The target is a carrier domain-containing protein from an unclassified Mycobacterium.

Target sequence: MTVSAQDSEILEIITQEIIDFVKKEADEAAPTAESNLADIGLDSLKFMSIVFKIEAHYDIELQEEDADDLSTVGDLANLVVGRMGELP

Starting minibinder sequence: HGESEAERREVRRIMQRMITRVLSLLAKAWELMRAVGFSEGEVRRTLRRLHREMQAAAAKVEVKDDLHRLEVIKAIYAEKLAGLRRALAPLA

Co-folded model of the target and the binder:
Amino acid sequence: MTVSAQDSEILEIITQEIIDFVKKEADEAAPTAESNLADIGLDSLKFMSIVFKIEAHYDIELQEEDADDLSTVGDLANLVVGRMGELP
Amino acid sequence: HGESEAERREVRRIMQRMITRVLSLLAKAWELMRAVGFSEGEVRRTLRRLHREMQAAAAKVEVKDDLHRLEVIKAIYAEKLAGLRRALAPLA
Repeated sequence: MTVSAQDSEILEIITQEIIDFVKKEADEAAPTAESNLADIGLDSLKFMSIVFKIEAHYDIELQEEDADDLSTVGDLANLVVGRMGELP
Repeated sequence: HGESEAERREVRRIMQRMITRVLSLLAKAWELMRAVGFSEGEVRRTLRRLHREMQAAAAKVEVKDDLHRLEVIKAIYAEKLAGLRRALAPLA
């Protein structure tokens, strides 16, 4: 076993939670980390709802510049992990 | 389904623009409320309330597509935030 397995496990847990948030709003029945946000039936109101849930659940703030790195559900999870590391 | 690569690329570009605008709107609202003295909890409760009001107001507007929906959302949100700023202007 390696030390990196623990960090990977945390990312996997958060990724699954993000998938669950997305699943509740999206038309796609089984989104994965590789699912592109543009391909799963989200509109602006649905996406805003997902962001509210994420920000409240993880106690973080997403920023406008974060949009530059968002294509997939997994990108959203990576962003969340990054923002959690900035919490005081 | 007949989608071309150009059409798919356009859909993804539109989604990217929507993501940017949604995050910009929320970040500006957050910044405004913190600047006038709201606590983090007050900001979250206020944003949750505004979002619920937004959903209700947007449901009453007949929209052509998501771009139109986003413009409606932005207009409603801007109106609500402008009202908040006016109510708190003497404190700023």

All structures and binding outcomes described here are computed rather than measured.

## Round 1

Mutating binder Thr20 to Asp and Asp66 to Glu is predicted to diminish binding greatly. In the parent sequence, Thr20 rests against target Glu64, while Asp66 hydrogen-bonds to target Ser44 beside Asp43. The variant cannot be placed reliably. Repulsion from Glu64 or disrupted bonding to Ser44 could be responsible, and the parent is kept.

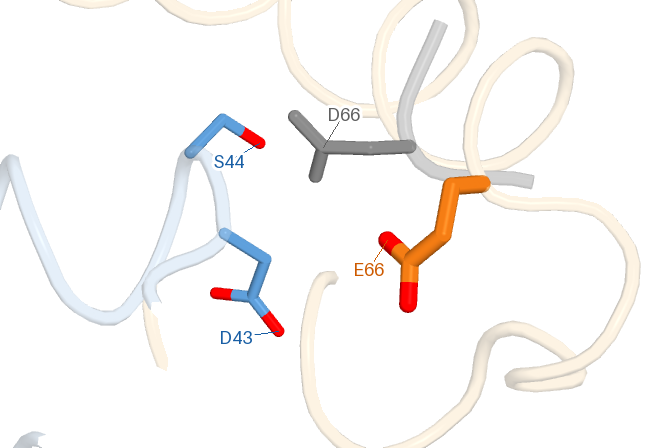
Asp66 to Glu, overlaid on the parent pose, with the old side chain gray, the new one orange, and target Asp43 and Ser44 blue. Here and below, any dashes link polar atoms that lie close in one sampled model; only those that persist from model to model count as bonds in the text.

## Round 2

With binder His51 to Val and Ile73 to Gln, the modelled interface deteriorates sharply. His51 originally hydrogen-bonds to target Ser49 and meets Met48 and Phe52, while Ile73 covers target Ser44, Leu45 and Met48. No dependable pose emerges, perhaps because this largely nonpolar patch loses its cover. Neither mutation is retained.

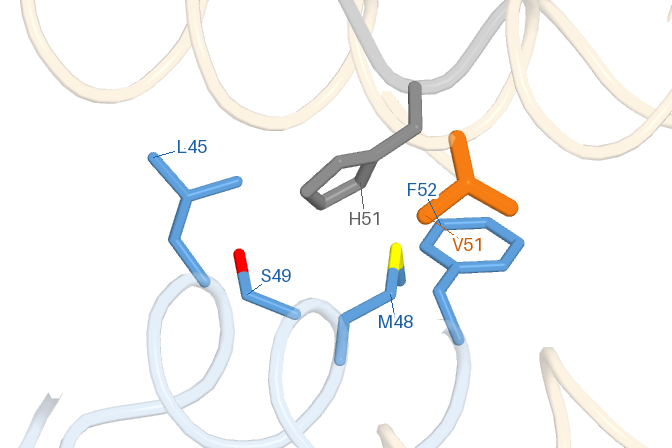
His51 to Val, overlaid on the parent pose, near target Leu45, Met48, Ser49 and Phe52.

## Round 3

Combining binder His51 to Asn with Asp66 to Glu is predicted to diminish binding severely. The parent's side chains hydrogen-bond to target Ser49 and Ser44, respectively, but the variant's placement is too uncertain to show what replaces those bonds. The effects cannot be separated, and the parent stands.

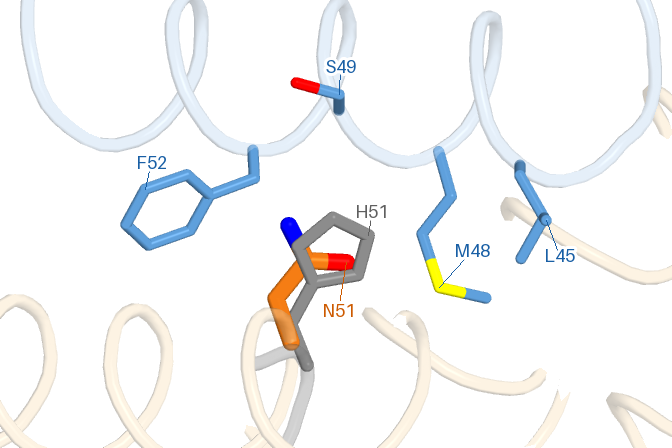
His51 to Asn beside target Leu45, Met48, Ser49 and Phe52.

## Round 4

Binder Val11 to Arg and Trp30 to His together improve the modelled interface. Val11 only grazes target Ala38, whereas Arg11 hydrogen-bonds to its backbone and forms a salt bridge with Asp39. Further along helix 1, His30 still touches target Glu61 but hydrogen-bonds to Glu55 instead. Binder Arg34 also gains a salt bridge with target Glu61. Both new side chains plausibly suit these acidic surroundings, and the pair enters the parent sequence.

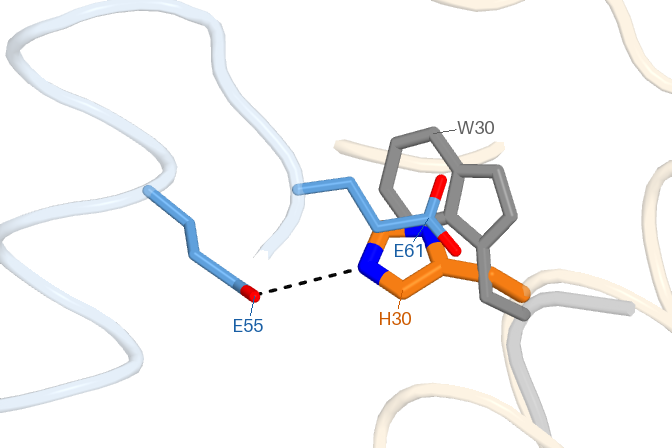
Trp30 to His with target Glu55 and Glu61.

## Round 5

Changing binder Gln16 to Tyr makes the modelled interface deteriorate markedly. Gln16 hydrogen-bonds to the backbone of target Leu70; tyrosine bonds to that of Gln63 and contacts Phe47, Glu64, Ala67 and Leu70. However, the pose shifts, and binder Arg11 loses its bonds to target Ala38 and Asp39. Accommodating the ring apparently costs more than it returns, so Gln16 stays.

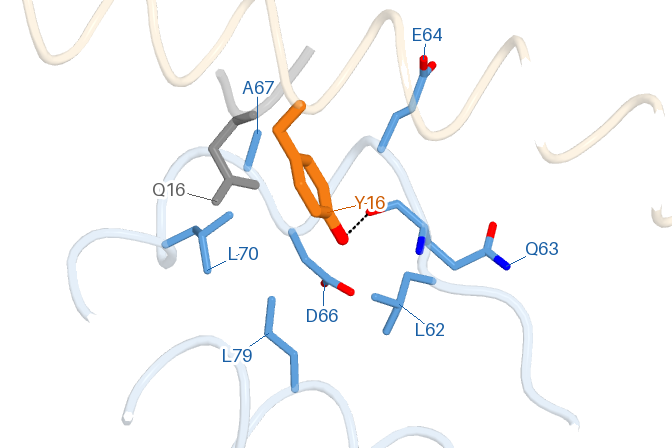
Gln16 to Tyr near target Gln63, Glu64, Ala67 and Leu70, with the parent overlaid on the new pose.

## Round 6

Binder Met18 to Arg is predicted to diminish binding. Methionine lies against target Ser44 and Phe47, while arginine leaves Phe47, meets Asp43 and hydrogen-bonds to the Leu42 backbone. Binder Gln16 also loses its backbone hydrogen bond. The new polar contact seems insufficient compensation, and the mutation is dropped.

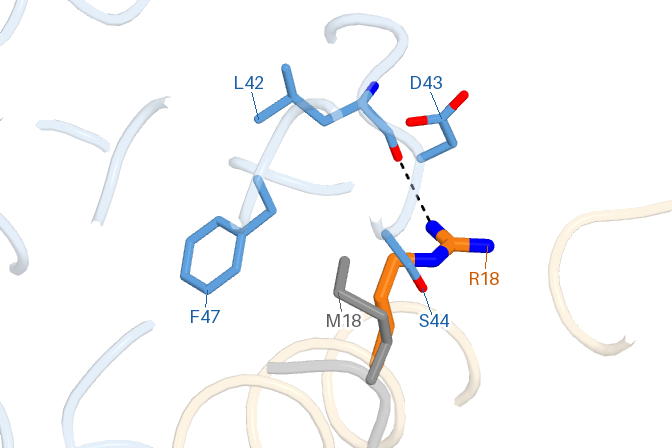
Met18 to Arg among target Leu42, Asp43, Ser44 and Phe47.

## Round 7

In binder helix 3, Ile73 to His is predicted to boost binding. Histidine keeps isoleucine's contact with target Leu45, exchanges Met48 for Asp43, and adds a hydrogen bond to Ser44. Binder Tyr77 also bonds to that serine, and binder His51 to the target's Leu45 backbone. A ring capable of hydrogen bonding probably suits this boundary between polar and nonpolar surface. His73 is carried forward.

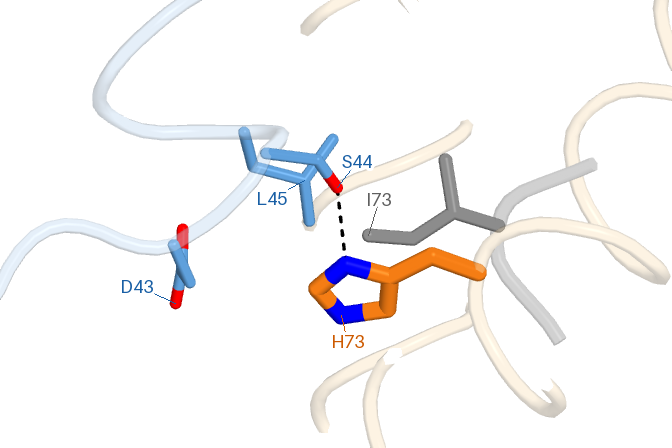
Ile73 to His near target Asp43, Ser44 and Leu45, with the parent overlaid on the new pose.

## Round 8

When binder Gln16 to Met accompanies Leu23 to Val, the modelled interface deteriorates substantially. Gln16 now hydrogen-bonds to the backbone of target Ala67, which methionine merely brushes. Val23 keeps leucine's contacts with target Leu62 and Ala67 but misses Gln63 and Asp66. Both the lost bond and the shorter reach may matter. The parent is unchanged.

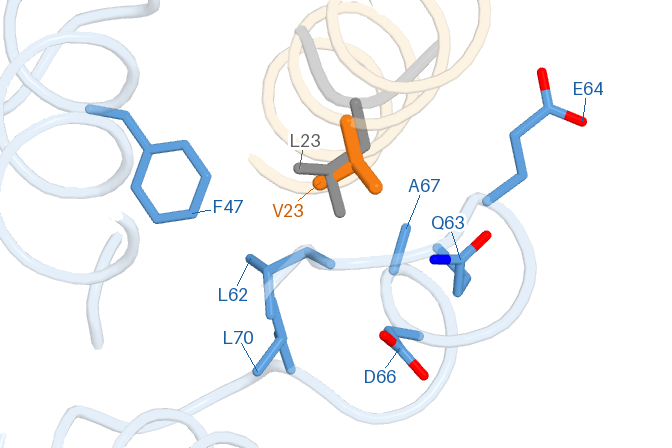
Leu23 to Val facing target Leu62, Gln63, Asp66 and Ala67.

## Round 9

Binder Met15 to Val and Leu23 to Arg are predicted to diminish binding greatly. In the parent, Met15 nestles against target Leu37, Ala38 and Leu42, and Leu23 against the patch around target Leu62 and Ala67. The variant has no trustworthy pose and is discarded. Shortening one hydrophobic anchor and charging another is a possible cause.

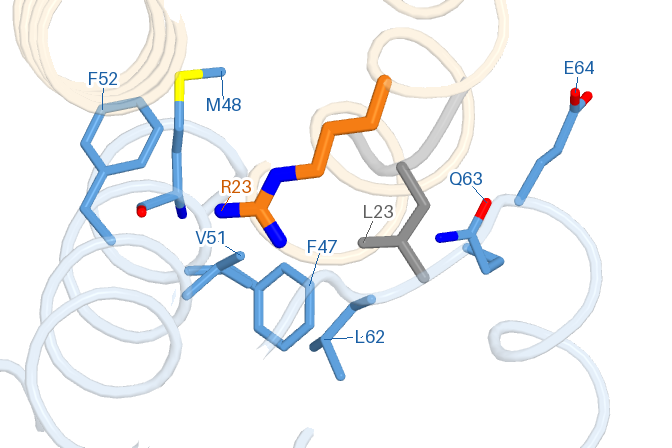
Leu23 to Arg, overlaid on the parent pose, near target Phe47, Val51, Leu62 and Gln63.

## Round 10

With Ala58 to Phe in binder helix 2, the modelled interface deteriorates sharply. Phenylalanine makes full contact with target Leu45, which alanine scarcely reaches. Meanwhile, binder Tyr77 loses target Leu45 and Met48, and binder Arg44 loses its salt bridge to target Asp59. The added ring may compete with Tyr77 for the same surface. Ala58 remains.

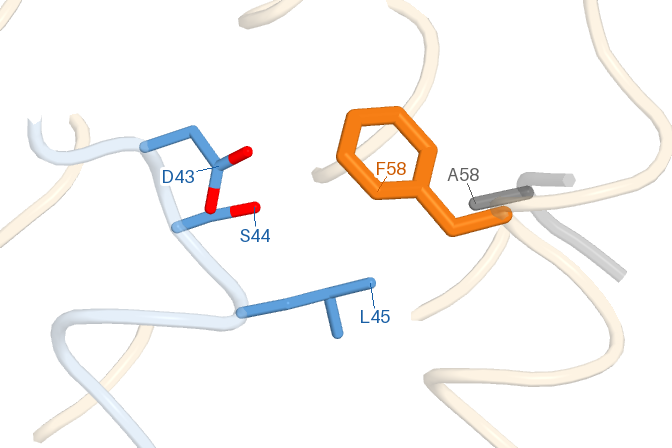
Ala58 to Phe beside target Asp43, Ser44 and Leu45.

## Round 11

Pairing binder Gln16 to Trp with Arg44 to His is predicted to diminish binding severely. The parent residues supply a hydrogen bond to the target's Ala67 backbone and a salt bridge to Asp59. No reliable pose is obtained, although the result echoes round 5, with another bulky ring at position 16. Both mutations are set aside.

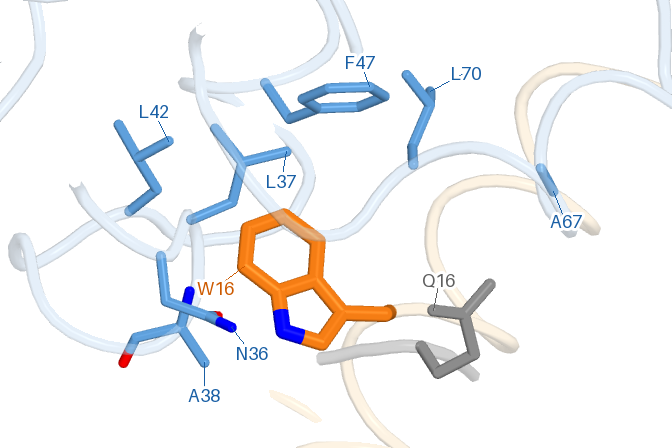
Gln16 to Trp, overlaid on the parent pose, near target Leu37, Phe47, Ala67 and Leu70.

## Round 12

Following binder Ile19 to Met and Leu23 to Tyr, the modelled interface deteriorates greatly. Met19 retains target Phe47 and Leu70 but loses Ala67. Tyr23 gives up target Asp66 while adding Phe47, Val51, Glu64 and Leu70. These contacts do not readily explain so large a decline. The parent is retained.

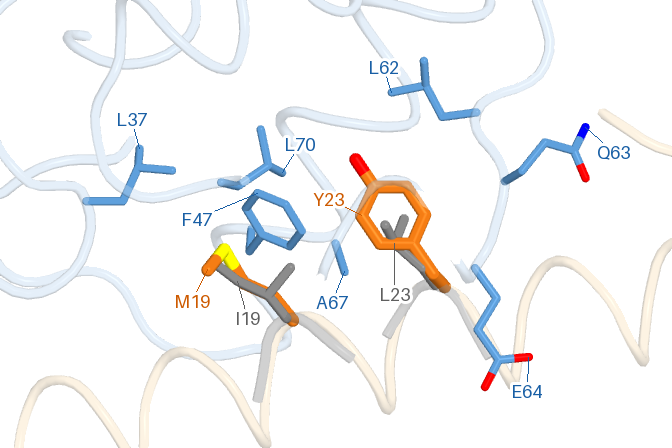
Leu23 to Tyr and Ile19 to Met against target Phe47, Leu62, Ala67 and Leu70.

## Round 13

Binder Val22 to Ile and His51 to Asn are predicted to diminish binding markedly. Position 22 keeps its partners, target Ser44, Phe47 and Met48. Asn51, however, loses histidine's bond to the target's Leu45 backbone and its Phe52 contact, and only skims Met48 and Ser49. This suggests that His51 matters, though no variant changes it alone. Neither mutation is kept.

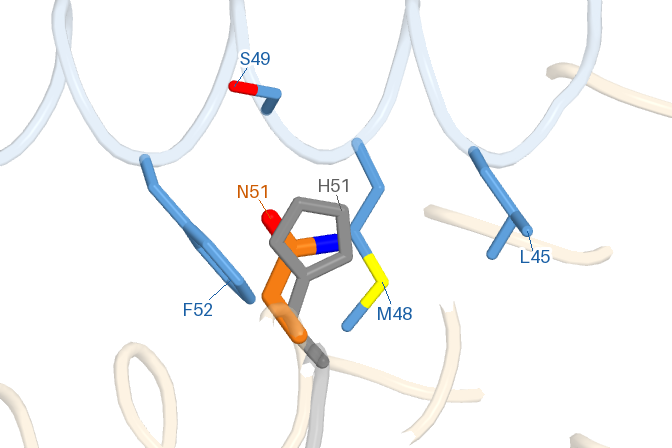
His51 to Asn opposite target Leu45, Met48, Ser49 and Phe52.

## Round 14

Under binder Arg12 to Glu and Arg69 to Pro, the modelled interface deteriorates steeply. Glu12 forfeits the salt bridge with target Asp39 and most contact with Asn36 and Ala38, while Pro69 no longer holds against target Asp43. Charge reversal beside an acid is probably unfavorable, and proline may also disturb helix 3. Both arginines stay.

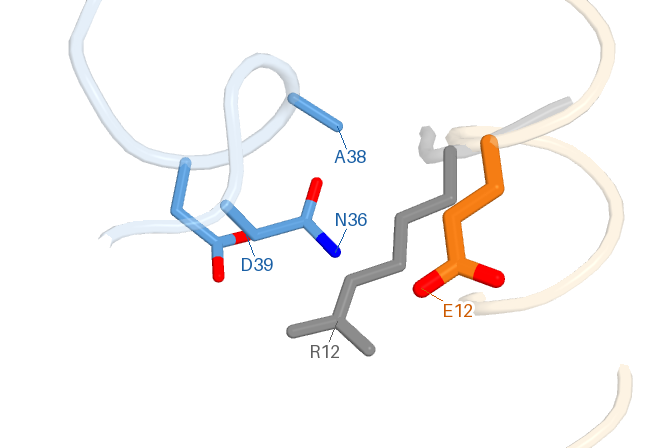
Arg12 to Glu near target Asn36, Ala38 and Asp39.

## Round 15

Mutating binder Arg21 to Leu and His30 to Arg is predicted to boost binding. His30 at this stage simply touches target Glu61, whereas Arg30 forms salt bridges with both Glu55 and Glu61. Neither residue at position 21 engages the target consistently. The new charge pairing is a plausible explanation, but the mutations are not tested separately, and both join the parent sequence.

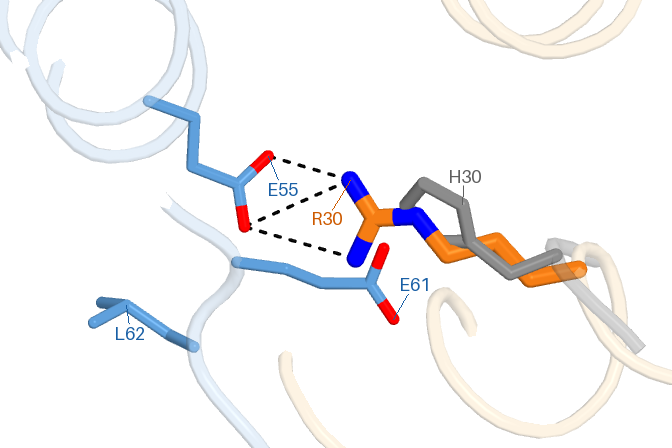
His30 to Arg with target Glu55, Glu61 and Leu62.

## Round 16

Binder Ile19 to Tyr leaves the modelled interface about as favorable as before. Tyrosine keeps target Phe47 but trades Ala67 and Leu70 for hydrogen bonds to the backbones of Leu37, Ala38 and Leu42. Binder Met15 loses target Leu37 and Leu42, so gains and losses may cancel. Ile19 is retained.

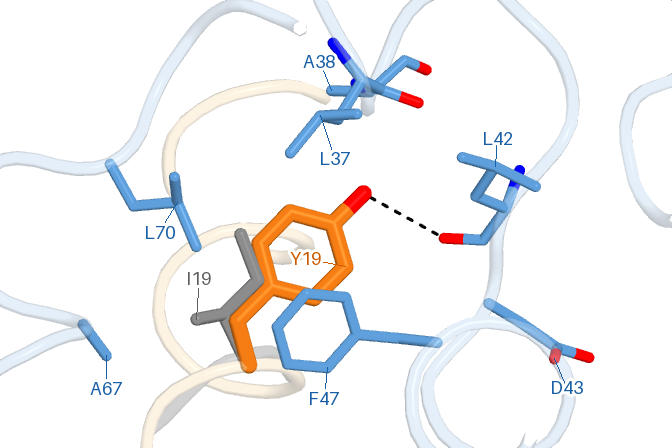
Ile19 to Tyr among target Leu37, Ala38, Leu42 and Phe47.

## Round 17

With binder Leu23 to Met and Arg48 to Met, predicted binding is essentially unchanged. Met23 preserves contact with target Leu62, Gln63 and Ala67 while releasing Phe47 and Asp66. Position 48 only grazes target Phe52 in either form. Methionine appears to be a workable substitute for leucine, but the parent is kept.

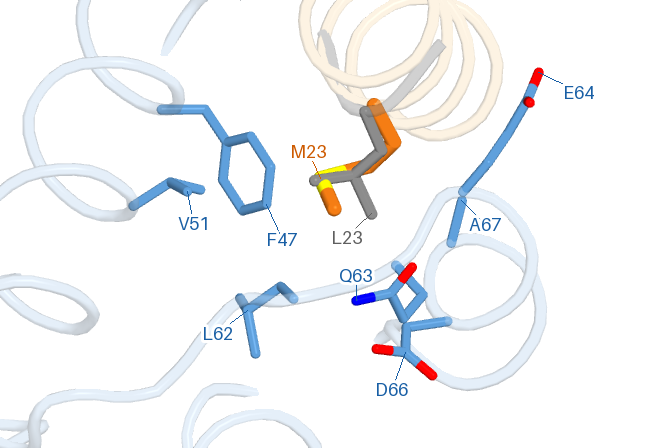
Leu23 to Met facing target Phe47, Leu62, Gln63, Asp66 and Ala67.

## What the predictions favor

The best design carries Val11 to Arg, Arg21 to Leu, Trp30 to Arg and Ile73 to His. Its interface is modelled with confidence, and its predicted binding is far better than that of the starting design.

Final sequence: HGESEAERRERRRIMQRMITLVLSLLAKARELMRAVGFSEGEVRRTLRRLHREMQAAAAKVEVKDDLHRLEVHKAIYAEKLAGLRRALAPLA

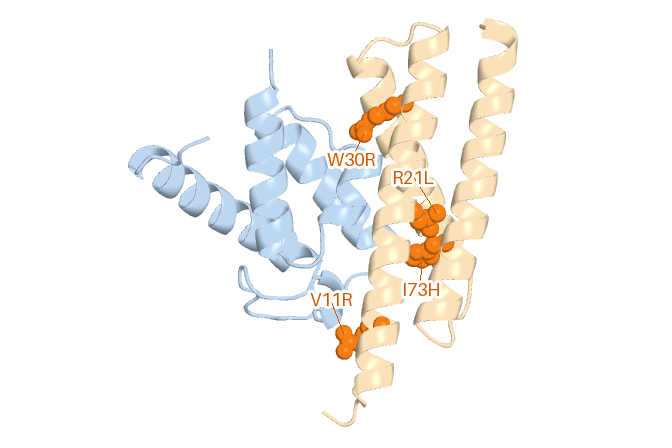
The final complex, with the target pale blue, the binder pale orange, and side chains that differ from the start as orange spheres.

The predictions favor a nonpolar stripe along binder helix 1, where Met15, Met18, Ile19, Val22, Leu23 and Leu26 cover the target around Leu37, Phe47, Phe52, Leu62 and Ala67. Tyrosine is tolerated at position 19 and methionine at 23. At the stripe's ends, positive charge is preferred: Arg11 and Arg12 pair with target Asp39, and Arg30 and Arg34 with the target's Glu55 and Glu61 patch. Hydrogen bonds complete the interface, from Gln16 to the target backbone and from the rings of His51, His73 and Tyr77 to target Ser44, Leu45 and Ser49.

Single mutations argue against aromatic bulk at binder positions 16 and 58 and arginine at 18. Paired mutations caution, less directly, against replacing His51, shortening Met15, or placing an acid at 12, proline at 69, or valine, arginine or tyrosine at 23. Extra local contact is not favored when it costs the binder its established anchors.